# Nanobody substitutions against a putative pre-16S rRNA nuclease

Target, a putative pre-16S rRNA nuclease from an Actinomycetota bacterium: MRKIGLDVGSRRTGVALSDALCVTAQPFTTIYRSNFDDEVKTLRKLIEDHNVNEVIVGIPYSLNGTVGPQAQLVIDYIAKLRDNLNIPVLEWDERLTTVLAERSLASANLSHNKKKKLVDKVAAALILQSYLDSVQKKGR

Starting binder, a 113-residue nanobody: DVQLQASGGGSVQAGGSLRLSCVASQNISDISQMGWYRQVPGSQRERVALINKKGTFYAGSVEGRFTISRDNAKNSIYLQMNNLKPEDSAVYYCRAFLSRDYWGQGTQVTVSS

Structure prediction before any mutation:
Amino acid sequence: MRKIGLDVGSRRTGVALSDALCVTAQPFTTIYRSNFDDEVKTLRKLIEDHNVNEVIVGIPYSLNGTVGPQAQLVIDYIAKLRDNLNIPVLEWDERLTTVLAERSLASANLSHNKKKKLVDKVAAALILQSYLDSVQKKGR
Amino acid sequence: DVQLQASGGGSVQAGGSLRLSCVASQNISDISQMGWYRQVPGSQRERVALINKKGTFYAGSVEGRFTISRDNAKNSIYLQMNNLKPEDSAVYYCRAFLSRDYWGQGTQVTVSS
Repeated sequence: MRKIGLDVGSRRTGVALSDALCVTAQPFTTIYRSNFDDEVKTLRKLIEDHNVNEVIVGIPYSLNGTVGPQAQLVIDYIAKLRDNLNIPVLEWDERLTTVLAERSLASANLSHNKKKKLVDKVAAALILQSYLDSVQKKGR
Repeated sequence: DVQLQASGGGSVQAGGSLRLSCVASQNISDISQMGWYRQVPGSQRERVALINKKGTFYAGSVEGRFTISRDNAKNSIYLQMNNLKPEDSAVYYCRAFLSRDYWGQGTQVTVSS
């Protein structure tokens, strides 16, 4: 069964999917933020269509590890997802993944808007990949 | 930190029933998602049941036989297991989904033919 990684932003949510063996994470799509009911409906469809058994959501802690305003908004969003999805929703520390995604795209000759959409998906993939690597290291 | 303590395991004949309990050290009313998992030696833990504000969800192998429930006043979740089969034999764990991942200590369930 596959896993979903999410990078929840103010305007967009980046989505990544794992392979069926849960070894690698790939950027998949971007969900435009609108209202929660439409977003969770889109997520339920992805979960069903791709046989997903877990959702991993990055928490944008401050670099010193504290919960700032953006992290609190994502934590509140995760609570709503947990109330509305029938599979586990896990929190994951995302400190540096967005920076790495931006570095990966810095050499690409893309418009500003295309870079933003791709950064969201790449950040989601880095979040999910970090989770998958931790699970393999623990033998689970 | 939340501590979870699972109990109610034991030995039972096939077709029997057991009720597992998981008591939290803190108020669970703010925990939106909790569940039960089980593990057979040499295998990964598998989800058995999940409870959130919208309802309850079950693995296909236990649907119709197992019921998860929640009592916030007692800081507890439960797993009622009916019509038990030998393949239900495992160590059962409760789990809370918070900023950190919290697991209870396991309780052994053994179902004999």

The site runs from a target helix (R82 to N84) through a loop (L85 to P88) into a strand (V89 to E91). All three CDR loops of the nanobody reach it. Substitutions are always in the binder, and numbering is sequential along each chain, not an antibody scheme.

Every structure and change in binding here is computed, not measured. Each candidate is made from, and compared with, the best design so far: the incumbent.

## F97E and S99I

Q: In CDR3, F97 rests against target R82, P88 and L90, and its backbone hydrogen-bonds to R82. The S99 backbone bonds to target E91. How does binding shift, if at all, with F97E and S99I?

A: Predicted binding shifts downward, and no reliable pose emerges. Glutamate probably suits the nonpolar proline and leucine poorly, though S99I may share the blame.

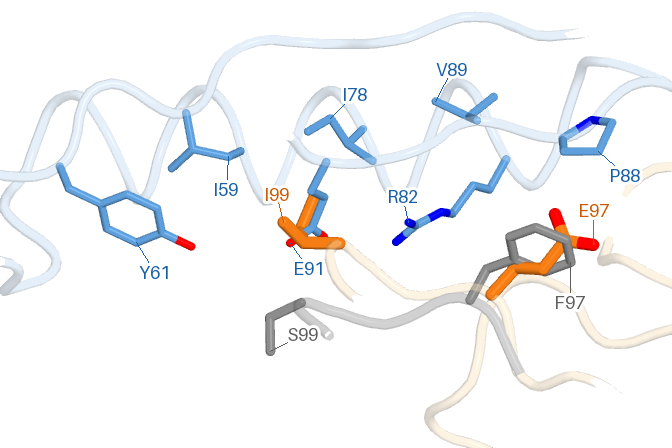
F97E and S99I near target R82, P88 and E91, with old side chains gray, new ones orange and target residues blue. In every panel, a dashed line is a polar contact in that particular model; some don't hold up in repeat predictions, and the text doesn't count them.

## F97Y

Q: Would you expect F97Y, which adds a hydroxyl to the ring lying on target R82, P88 and L90, to help engagement?

A: No, it should hinder engagement. The binder's placement becomes uncertain, so no contacts explain why.

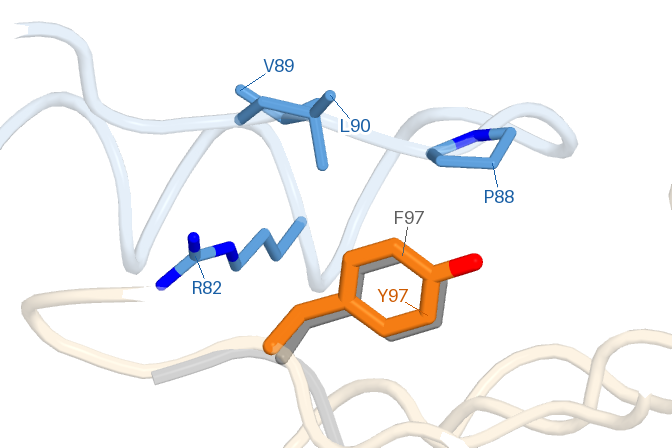
F97Y beside target R82, P88, V89 and L90.

## S32N

Q: S32 in CDR1 only grazes target A79, R82 and D83. What happens to affinity with S32N?

A: Predicted affinity falls, with no dependable pose. The larger asparagine may fit awkwardly against the helix.

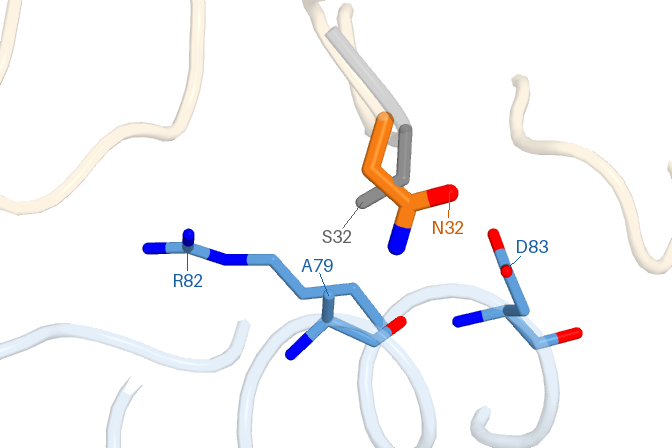
S32N overlaid on the incumbent's pose, near target A79, R82 and D83.

## L98I

Q: L98 in CDR3 brushes target R82 and E91. Should L98I be considered a downgrade?

A: Yes, a predicted downgrade. New contacts cannot be assigned, but isoleucine branches closer to the backbone and may alter the loop's shape.

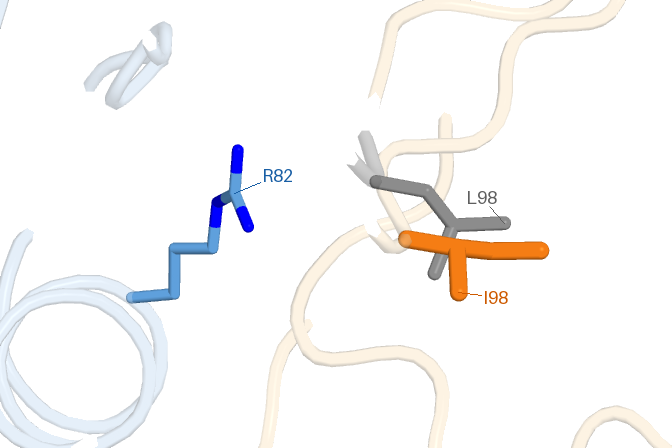
L98I overlaid on the incumbent's pose, near target R82.

## K53R, F57Y and F97Y

Q: In CDR2, K53 forms a salt bridge with target D83, and F57 leans on target N86. F97 meets target R82, P88 and L90. Is binding worse or better with K53R, F57Y and F97Y together?

A: Better, as modelled, and this candidate becomes the incumbent. R53 keeps the salt bridge and Y57 the N86 contact. Y97 stops packing against R82 but retains its other contacts. Binder K54 trades packing for a hydrogen bond with target N84, while binder Q44 leaves target R140.

Since F97Y alone fares worse, the CDR2 substitutions probably supply the gain or help accommodate that tyrosine.

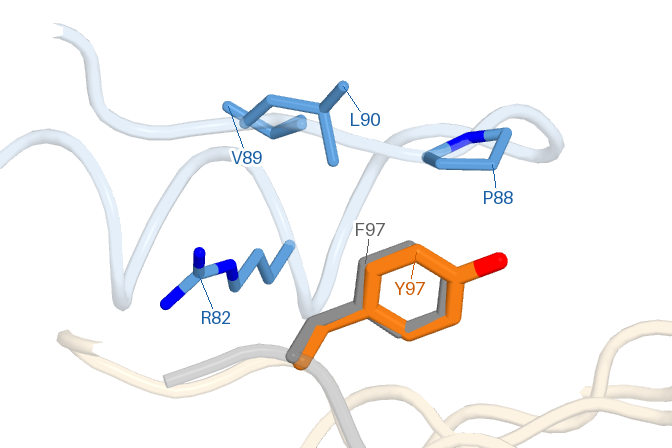
F97Y with target R82, P88, V89 and L90.

## D30S and T56A

Q: Neither D30 in CDR1 nor T56 in CDR2 touches the target consistently. Does binding shift with D30S and T56A?

A: It shifts upward in the prediction, and both are carried forward. Neither new residue makes a lasting contact, although framework Q44 gains a hydrogen bond to the target R140 backbone. The effect may be indirect, perhaps through loop shape.

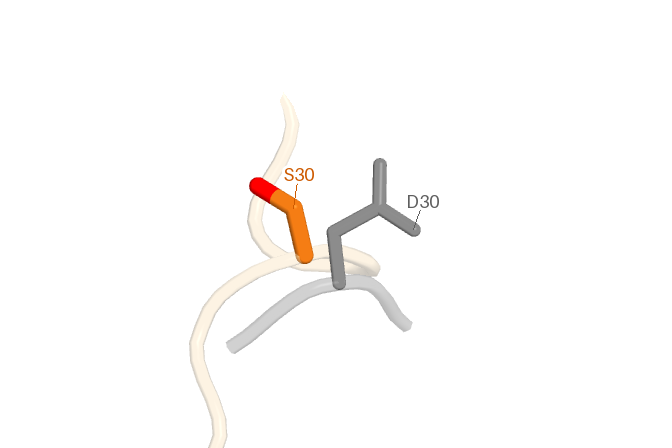
D30S, with no target residue close enough to draw.

## R95V

Q: R95 in CDR3 forms a salt bridge with target E54. Would you expect R95V to help the binder engage?

A: Yes, it should help, and it joins the incumbent. V95 has no stable target contact, and both the salt bridge and the bond from binder Q44 to target R140 disappear. The contacts do not explain the gain; a compact valine might support CDR3 better.

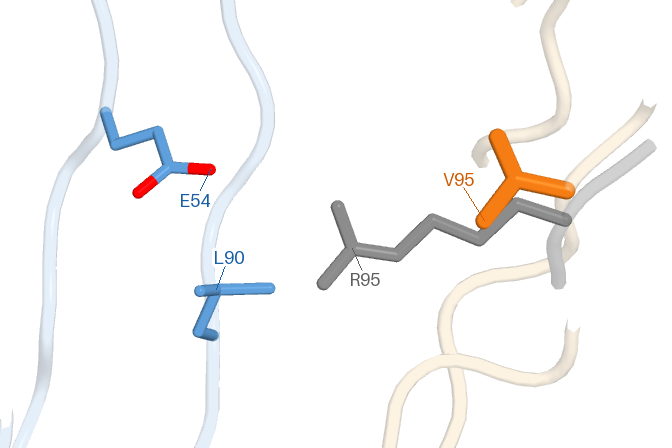
R95V near target E54 and L90.

## Q33L

Q: Q33 in CDR1 hydrogen-bonds to the target backbone at R82, I87 and V89, and lies against R82 and P88. What happens to affinity when Q33L is introduced?

A: Computed affinity falls sharply, leaving no trustworthy pose. Leucine is similar in size but lacks glutamine's amide, so lost hydrogen bonds are the likely cause.

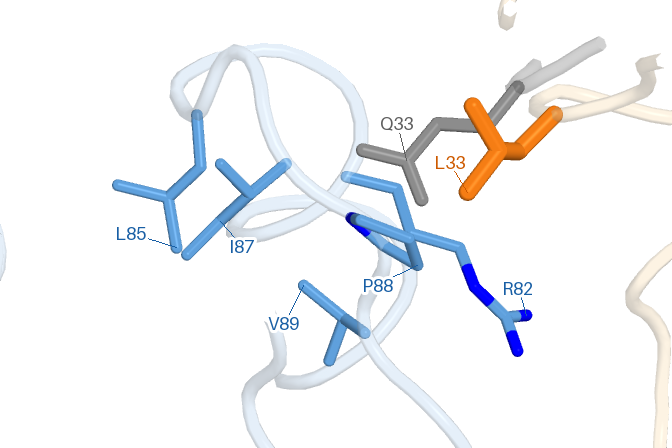
Q33L beside target R82, I87, P88 and V89.

## S32Y and Y97R

Q: S32 now hydrogen-bonds to target D83, while Y97 covers target P88 and L90. Is S32Y with Y97R a downgrade from the incumbent?

A: Yes, a large predicted downgrade, without a settled pose. Tyrosine may crowd the helix, and arginine would put charge on a nonpolar patch. Either could be responsible.

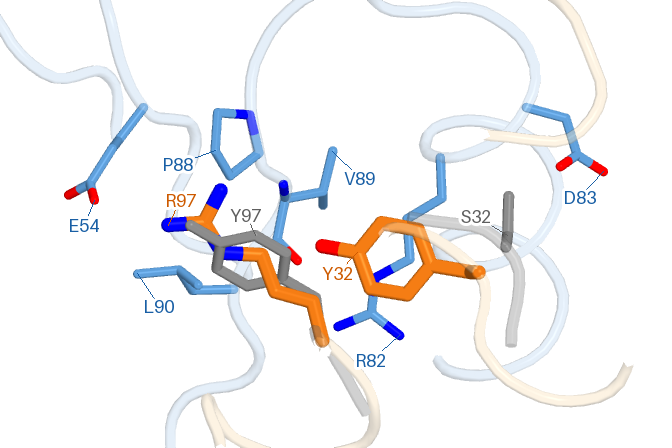
S32Y and Y97R overlaid on the incumbent's pose, near target D83, P88 and L90.

## L50D, Y97H and L98I

Q: L50 in CDR2 nestles against target N86, I87 and P88. Y97 touches target P88 and L90, and the L98 backbone now bonds to target R82. Is binding worse or better with L50D, Y97H and L98I?

A: Far worse, by prediction, and the binder cannot be placed reliably. Aspartate and histidine probably weaken the nonpolar cover around target P88, and L98I is already unfavorable alone in the starting design.

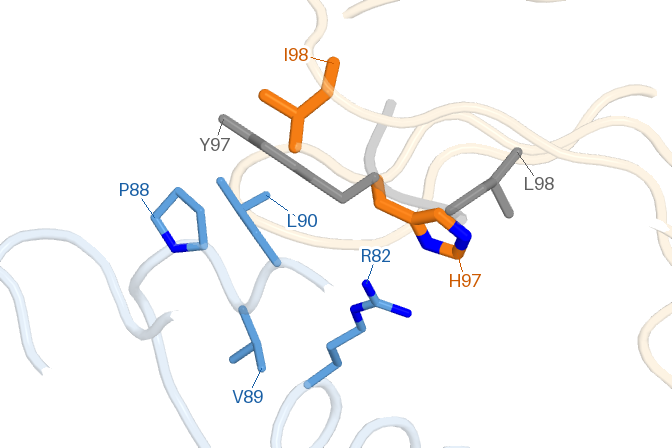
Y97H and L98I near target R82, P88 and L90.

## L50R, Y57V and L98I

Q: L50 lies along target N86 to P88, Y57 meets target N86, and L98 bonds to target R82. How does binding shift with L50R, Y57V and L98I?

A: Modelled binding shifts steeply downward, with no clear pose. Charge at position 50 and the missing ring at 57 could both disturb packing on the target loop, but neither can be separated from L98I.

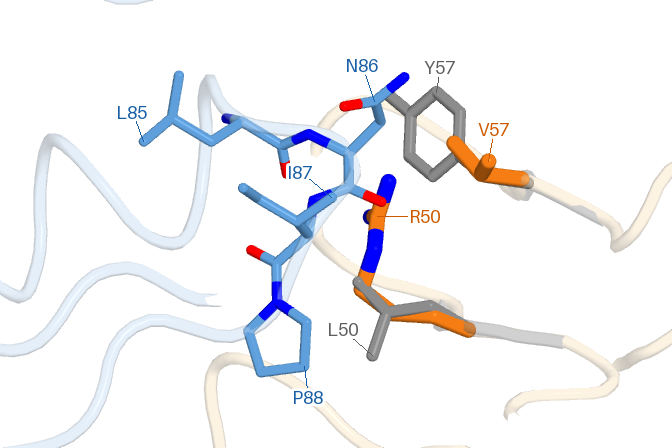
L50R and Y57V overlaid on the incumbent's pose, along target L85 to P88.

## R53T, K54R and S99L

Q: R53 pairs with target D83, K54 bonds to target N84, and S99 skims target E91. Would you expect R53T, K54R and S99L to aid engagement?

A: No, they should hinder it greatly. No convincing pose results. Threonine cannot form the salt bridge that lysine and arginine both make, a plausible cost, though the other substitutions may contribute.

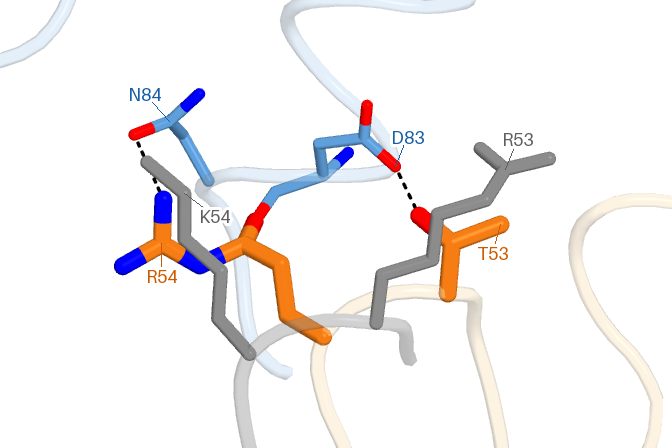
R53T and K54R beside target D83 and N84.

## K54H and Y97T

Q: K54 hydrogen-bonds to target N84, and Y97 sits on target P88 and L90. What becomes of affinity with K54H and Y97T?

A: Expected affinity drops steeply, and the interface is uncertain. Histidine may lack lysine's reach, while threonine offers much less packing surface than an aromatic ring.

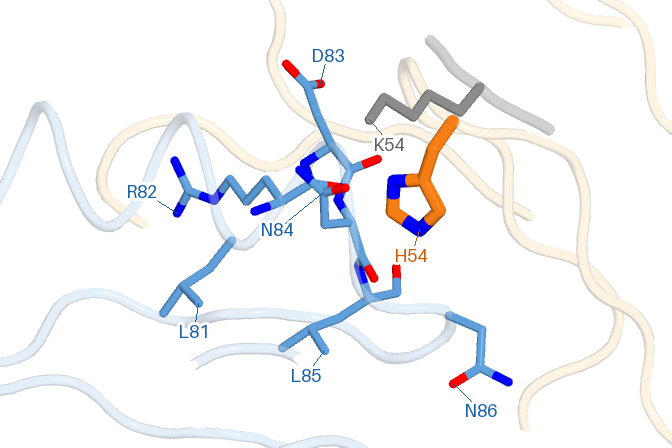
K54H overlaid on the incumbent's pose, near target D83, N84 and N86.

## Y57H, V95R and S99I

Q: Y57 rests on target N86, V95 has no regular partner, and S99 lightly touches target E91. Would Y57H, V95R and S99I amount to a downgrade?

A: Yes, a large one in the prediction. Yet H57 still meets N86, R95 regains the salt bridge to target E54, and I99 presses against E91. Elsewhere, binder S32 loses its bond to target D83, and binder L50 loses target P88. Those losses may outweigh the additions, and the result fits the earlier preference for V95.

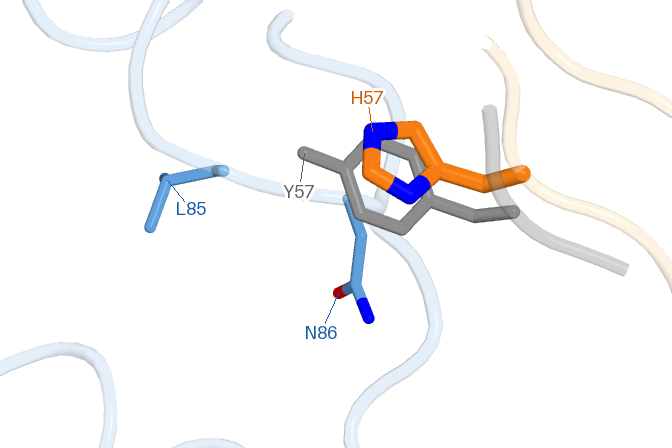
Y57H beside target L85 and N86.

## S32V and Y97M

Q: S32 bonds to target D83, and Y97 spans target P88 and L90. Is binding worse or better with S32V and Y97M?

A: Predicted binding is much worse, with no firm pose. Valine lacks serine's hydroxyl, and flexible methionine may be a poor substitute for a flat ring.

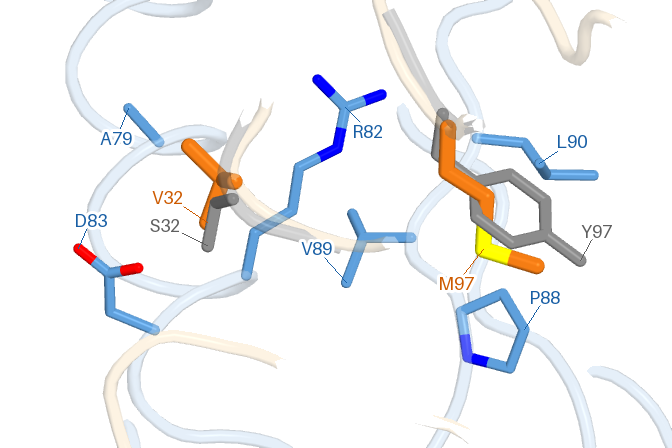
S32V and Y97M overlaid on the incumbent's pose, near target D83, P88 and L90.

## What this target wants

The best design carries D30S, K53R, T56A, F57Y, R95V and F97Y. It is predicted to bind far better than the start, with a confidently modelled interface.

Its sequence: DVQLQASGGGSVQAGGSLRLSCVASQNISSISQMGWYRQVPGSQRERVALINRKGAYYAGSVEGRFTISRDNAKNSIYLQMNNLKPEDSAVYYCVAYLSRDYWGQGTQVTVSS

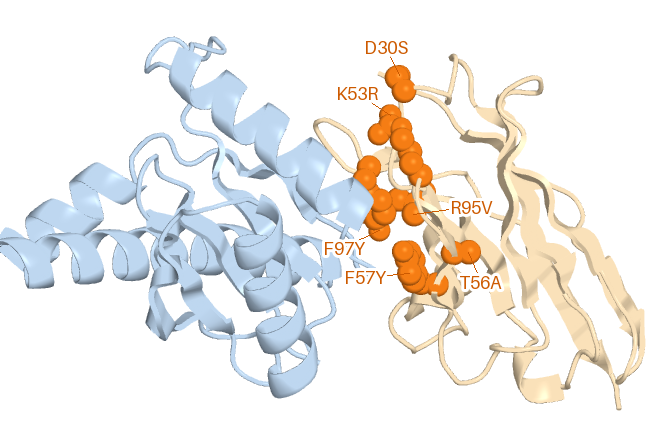
The final complex, with the target pale blue, the binder pale orange and side chains that differ from the start as orange spheres.

The predictions favor a binder that hydrogen-bonds to the target's exposed backbone. The amides of binder Q33 and N52 do this, though only Q33 is tested. Around target P88, they favor nonpolar packing from binder L50 and an aromatic ring at 97, with another ring at 57 against target N86. Framework R47 also touches P88 and bonds to the backbone of target N53.

Along the helix, the preferred partners are polar: a small serine at 32 and a positive residue at 53 for target D83, and lysine at 54 for target N84. In CDR3, valine is favored at 95 even at the cost of a salt bridge.

The predictions argue against leucine at 33, asparagine at 32 and isoleucine at 98. On the weaker evidence of combined substitutions, they also discourage charge at 50, losing the charge at 53, and replacing the phenylalanine or tyrosine ring at 97.